Client: My target is a gammaproteobacterial iron-sulfur cluster assembly accessory protein: MTVQTFIPDQSITLTPAAIKHMAAEVSKQDGASAVRISVKPSGCSGFMYDMELVSAPQTDDITIQAADNLTVYLAQDSLTILQGTELDYVKQGLNSILQFRNPNATSECGCGESFSVTK

My starting minibinder has 64 residues: SNPIGARMLPEDREEFLRRIDLIRKKYGFYWIEYPNPNDGYVYIDLFYDPKYKDFEDVVKRIAQ

Here is the predicted structure of the unmutated complex.
């Protein structure tokens, strides 16, 4: 077996808290086996994070084996926008939320659901 | 520090994943596999807790 190791460019980081939370959400939902993450256009030049519980990847999804009991799929066309993002599970007031910390974001709404990127 | 990348021929993918699965209980890492690179190799990035300073050396030994 010939495997070469290297230092890759930065990619998406998942905190242990985010992994634990997402694994719990998948385990609660009948018919779900994974979380799928993507971004979609929102407004004229903004984007919105999209997360859904799924049973299968879409074509060309990036596979993240986050834990023995958690697979996360990432839409391939979202990779450039999400490069270097940290996904964390944090308290925000009385609630806990998944939070995207995206270094490419130049503005975010107060809840972190919408953002713009640097051109 | 993080991540460490692994590049291999497609025929080596299953054996590599089998070997790193043996250390998953100890180190608690996750990995990302990228679809369809243009050079015909499989690329897997391993993300680990930096407190495990020997992780890169362990992966290199597994990769032999």
């Amino acid at each position: 077996m010939t495997v070469q190791t290297f230092i890759p460019d930065q990619s998406i980081t998942l905190t242990p808290a985010a992994i634990k939370h997402m694994a719990a959400e998948v385990s609660k939902q009948d018919g779900a086996s994974a979380v799928r993450i993507s971004v979609k256009p929102s407004g004229c030049s903004g984007f919105m994070y999209d997360m859904e519980l799924v049973s299968a990847p879409q074509t060309d999804d990036i596979t993240i084996q986050a834990a023995d009991n958690l697979t996360v799929y990432l839409a391939q066309d979202s990779l450039t926008i999400l490069q270097g993002t940290e996904l964390d599970y944090v308290k925000q007031g009385l609630n806990s939320i998944l939070q995207f910390r995206n270094p490419n974001a130049t503005s975010e709404c107060g809840c972190g659901e919408s953002f713009s990127v640097t051109k | 520090s993080n991540p460490i990348g692994a590049r291999m021929l497609p025929e080596d993918r299953e054996e590599f994943l089998r070997r790193i699965d043996l250390i998953r209980k100890k180190y608690g890492f996750y990995w990302i596999e990228y679809p369809n690179p243009n050079d015909g190799y499989v690329y897997i990035d391993l993300f680990y807790d930096p407190k495990y300073k020997d992780f890169e050396d362990v992966v290199k030994r597994i990769a032999q």

Where does it sit?

Consultant: Its first strand pairs with the target's N-terminal segment, and its second with the target strand around Ile64. All structures and binding effects here are computed estimates, not measurements. Each mutant builds on, and is compared with, the best design so far, called the reference.

Client: I'm considering ordering the binder mutant Glu11 to Lys. Does it bind better or worse?

Consultant: Neither; the prediction is about the same. Neither side chain at this first-helix position steadily contacts the target, which may explain why reversing the charge is tolerated.

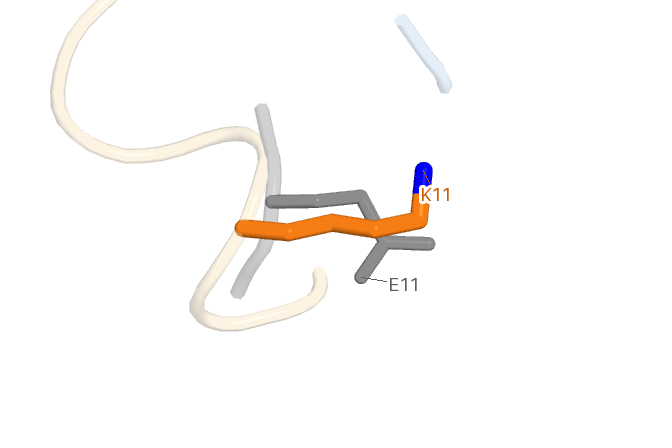
Glu11 to Lys, old side chain gray and new orange, with no target residue (blue elsewhere) near enough to draw. The close-ups each come from a single predicted structure, whose polar contacts are dashed; the description keeps to bonds found in a majority of the models.

Client: Is Ile4 to Lys likely to strengthen binding?

Consultant: No, it is predicted to weaken it. Ile4, in the first strand, rests against target Thr5, while the mutant has no reliable docking arrangement. Branched, nonpolar isoleucine probably suits this strand better than flexible, charged lysine.

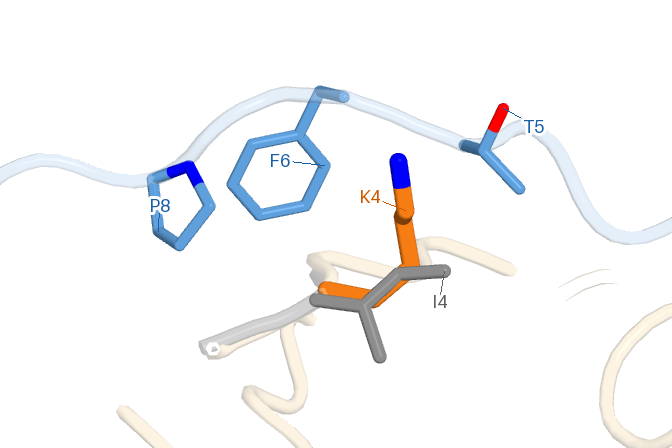
Ile4 to Lys beside target Thr5, Phe6 and Pro8.

Client: What happens with Asn36 to Asp?

Consultant: Predicted binding stays put. This loop position makes no lasting target contact as either amide or acid.

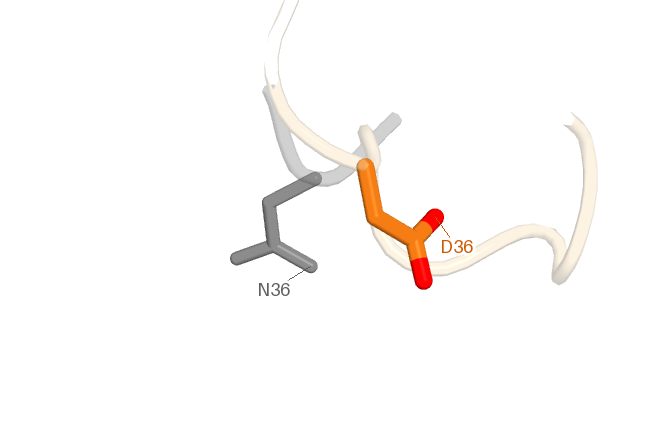
Asn36 to Asp, with no target residue near enough to draw.

Client: Gain, loss or no change from Ala6 to His?

Consultant: Essentially no predicted change. Ala6 grazes the target from the first strand, whereas histidine packs against target Val3. Binder Ser1 also meets target Ile7, but contacts with target Phe6 and Thr2 disappear, perhaps cancelling the benefit.

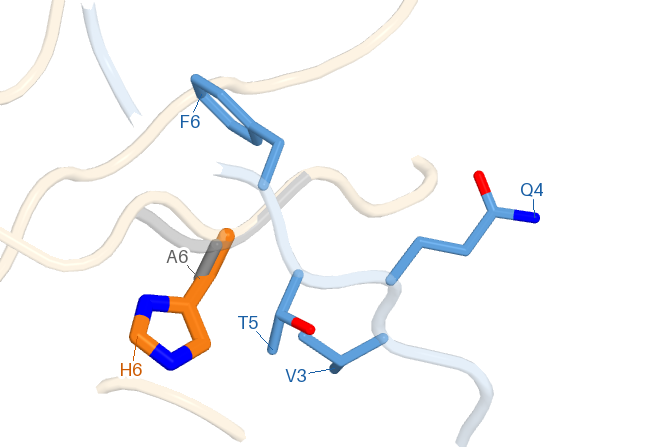
Ala6 to His beside target Val3 through Phe6.

Client: Would Gly5 to Tyr with Ala63 to Ile bind better or worse?

Consultant: Worse; predicted binding drops. Gly5 in the first strand and Ala63 in the second helix make backbone hydrogen bonds with target Phe6 and Val3, respectively. The mutant cannot be placed confidently. Added bulk may obstruct these close approaches, but either replacement could be responsible.

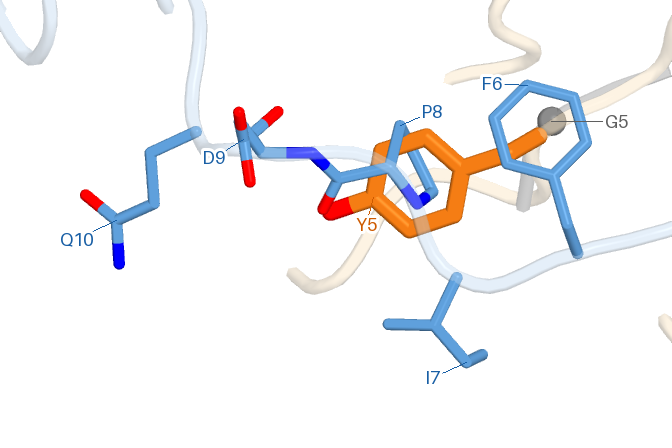
Gly5 to Tyr, overlaid on the reference pose, near target Phe6 through Gln10.

Client: Is Pro35 to Val likely to help?

Consultant: No, predicted binding is far weaker. This loop proline nestles against target Asp60, Asp61, Ile62 and Gln76; with valine, the binder's placement is uncertain. Proline's rigid ring may shape the loop to fit.

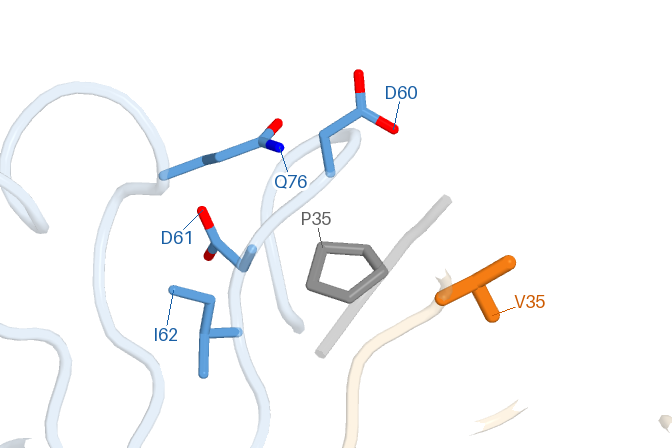
Pro35 to Val, overlaid on the reference pose, near target Asp60, Asp61, Ile62 and Gln76.

Client: What does Ile32 to Leu do?

Consultant: Binding is expected to hold steady. Both side chains reach target Ile64 from the second strand, and leucine adds target Ile62, while packing elsewhere on target Phe6 and Leu79 is lost. Either hydrophobic shape seems acceptable.

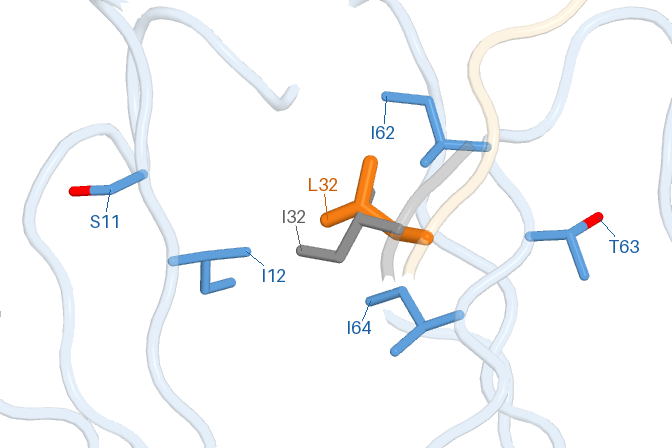
Ile32 to Leu beside target Ile12, Ile62 and Ile64.

Client: Gain, loss or no change from Arg24 to Lys?

Consultant: No real change is predicted. Lysine keeps the first helix's salt bridge to target Asp68 and also packs against it, so either positive residue appears to serve.

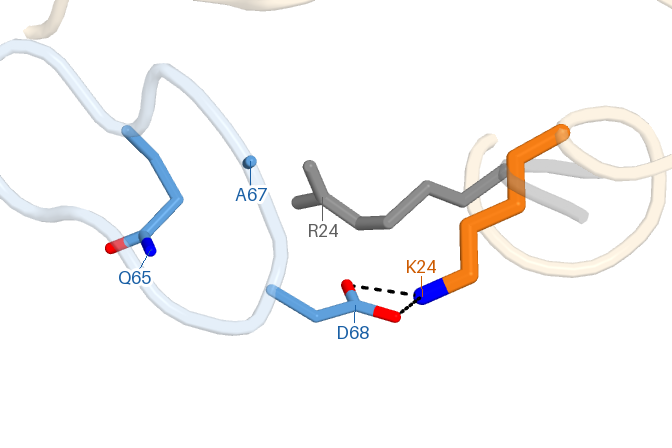
Arg24 to Lys beside target Gln65, Ala67 and Asp68.

Client: If I order Phe47 to Val, should I expect better or worse?

Consultant: Far better predicted binding, making this the new reference. Phe47, in the third strand, only brushes target Ser11 and Ile12. Valine has no steady target contact, and packing elsewhere on target Phe6 and Leu79 is lost. The contacts don't explain the gain; the smaller residue might suit the binder's own fold.

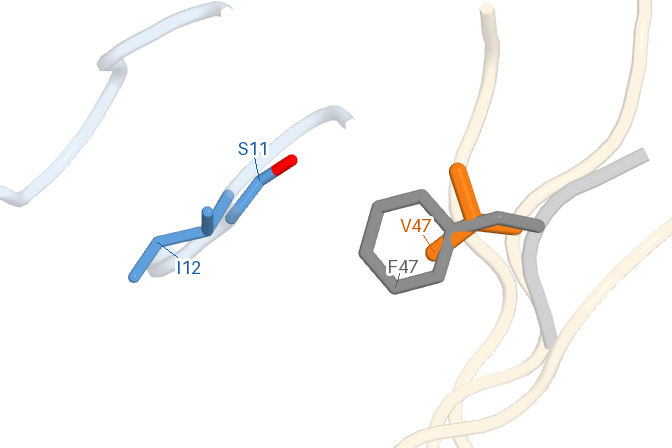
Phe47 to Val near target Ser11 and Ile12.

Client: Is Asp21 to Arg likely to strengthen that reference?

Consultant: Yes, binding is predicted to improve, and Arg21 carries forward. Asp21, in the first helix, puts a negative charge near target Asp68. Arginine forms no steady contact, so relief of repulsion is the likely reason.

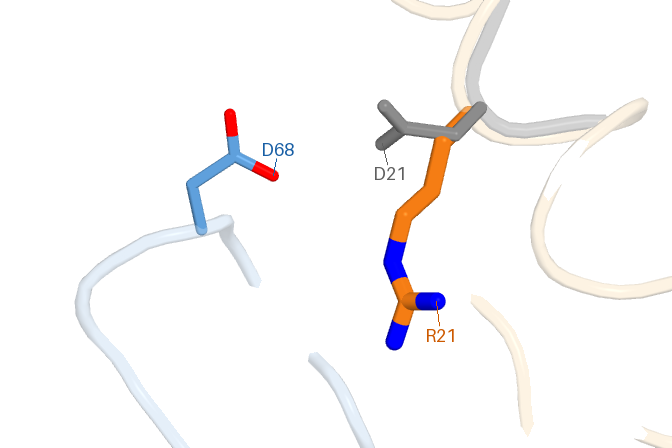
Asp21 to Arg near target Asp68.

Client: What happens with Asp45 to Arg?

Consultant: Predicted binding falls sharply. Asp45, in the third strand, lies against target Pro8. Arginine keeps that contact, reaches target Ser11 and hydrogen-bonds to the backbone of target Asp9. These additions don't account for the loss; its length or charge may be poorly accommodated.

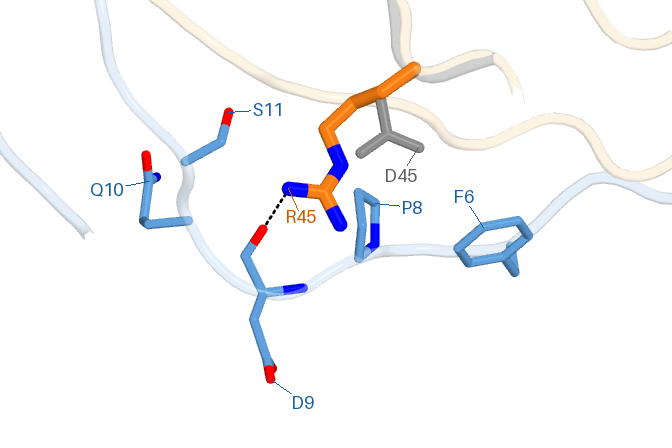
Asp45 to Arg beside target Pro8, Asp9 and Ser11.

Client: Gain, loss or no change from Glu33 to Trp with Pro35 to Lys?

Consultant: A large predicted loss. Tryptophan retains the second strand's backbone bond to target Thr63 and adds packing there. Lysine trades proline's packing on target Asp60, Asp61 and Ile62 for a backbone hydrogen bond to target Gln76. Losing proline is a plausible cause, given the valine result at that position, but this pair doesn't isolate it.

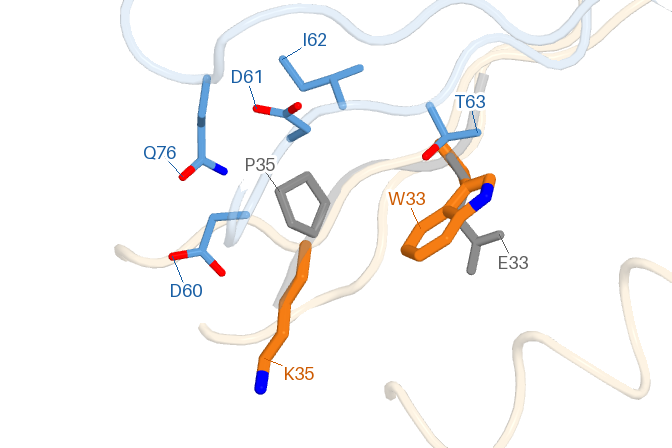
Glu33 to Trp and Pro35 to Lys beside target Asp60 through Thr63 and Gln76.

Client: Would Ala6 to Leu bind better or worse than the reference?

Consultant: Neither, by prediction. Leucine packs against target Val3 and Thr5, but binder Phe16 and Ile4 lose their respective contacts with them. As with histidine, a larger residue seems merely to redistribute packing.

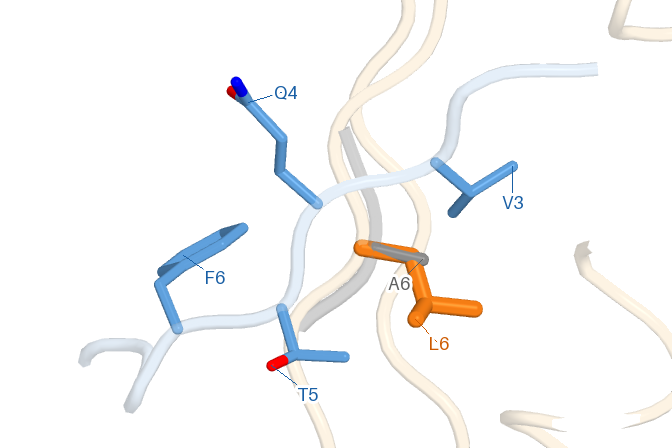
Ala6 to Leu beside target Val3 through Phe6.

Client: Is Asp45 to Ile likely to strengthen binding?

Consultant: No, modelled binding weakens, although isoleucine keeps the contact with target Pro8 and adds target Phe6. Again the contacts offer no explanation. With both arginine and isoleucine behind it, aspartate may contribute through its charge or compact, polar shape.

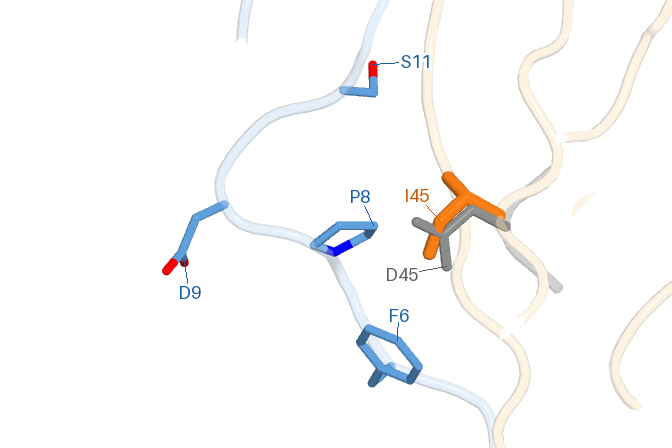
Asp45 to Ile beside target Phe6 and Pro8.

Client: What happens with Pro3 to Tyr plus Asn36 to Asp?

Consultant: Predicted binding goes up, and both join the reference. In the first strand, tyrosine preserves proline's contact with target Pro8, adds packing on target Gln10 and hydrogen-bonds to target Thr13. Asn36 only skims target Asp60, and Asp36 has no steady partner. Tyrosine's reach is the likelier explanation, since Asp36 alone is neutral, though on an earlier reference.

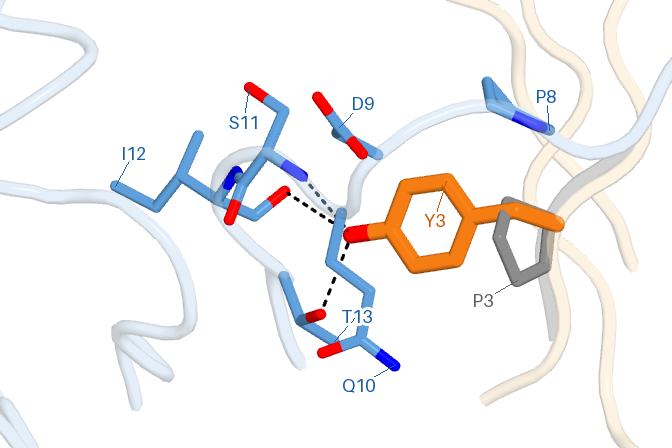
Pro3 to Tyr beside target Pro8, Gln10 and Thr13.

Client: Gain, loss or no change from Ile4 to His with Glu33 to Leu?

Consultant: A large computed loss. In the reference, Ile4 touches target Thr5 and Glu33 pairs its backbone with target Thr63; the mutant has no dependable placement. This fits a preference for isoleucine at binder position 4, but Leu33 could also contribute.

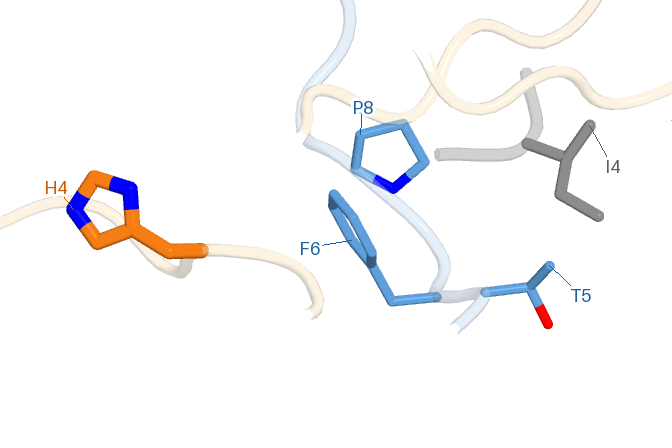
Ile4 to His, overlaid on the reference pose, near target Thr5, Phe6 and Pro8.

Client: Would ordering Tyr3 to Ile with Ala6 to Leu get me better or worse binding?

Consultant: Worse; expected binding drops. Isoleucine still meets target Pro8 but gives up target Gln10 and Thr13. Binder Ile4 and Phe16 also lose contacts, and binder Ala63 loses its backbone bond to target Val3. Leu6 alone is neutral on an earlier reference, which points toward the missing tyrosine without proving it.

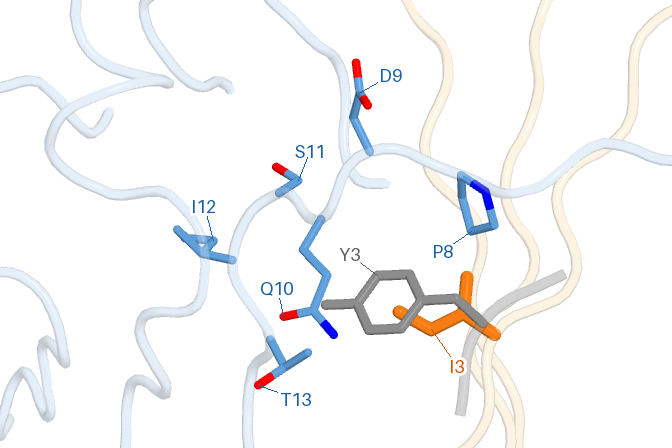
Tyr3 to Ile beside target Pro8, Gln10 and Thr13.

Client: Which design comes out best overall?

Consultant: The one combining Pro3 to Tyr, Asp21 to Arg, Asn36 to Asp and Phe47 to Val. Its interface is confidently modelled, and its predicted binding is far better than the start's: SNYIGARMLPEDREEFLRRIRLIRKKYGFYWIEYPDPNDGYVYIDLVYDPKYKDFEDVVKRIAQ

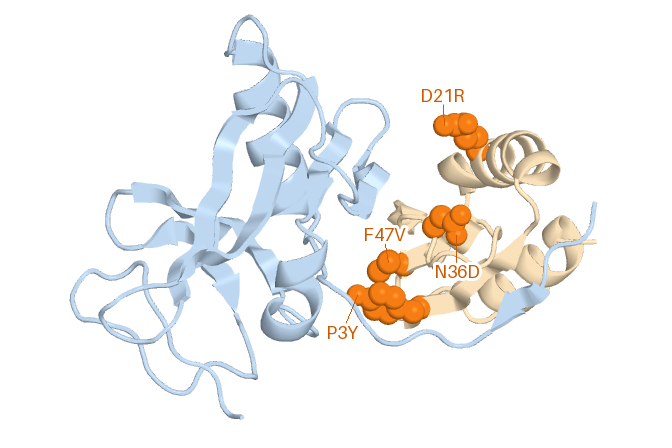
The final complex, target pale blue and binder pale orange, with side chains that differ from the start as orange spheres.

Client: So what does this target want from a binder?

Consultant: The predictions favor two stretches of backbone pairing: binder Gly5 and Arg7 with target Phe6 and Gln4, and binder Trp31 and Glu33 with target Gln65 and Thr63. Around them, binder Met8 and Phe16 cover target Val3, while binder Tyr30 and either isoleucine or leucine at 32 cover target Ile64.

Elsewhere on the binder, they favor branched, nonpolar Ile4, rigid Pro35, compact, acidic Asp45, valine over phenylalanine at 47, and probably a hydrogen-bonding aromatic at 3. Near target Asp68, either arginine or lysine serves at binder position 24, and arginine is preferred to aspartate at 21.

They argue against replacing binder Ile4 or Pro35, enlarging Gly5 and Ala63 together, or putting arginine or isoleucine at 45, where extra contacts come with weaker predicted binding.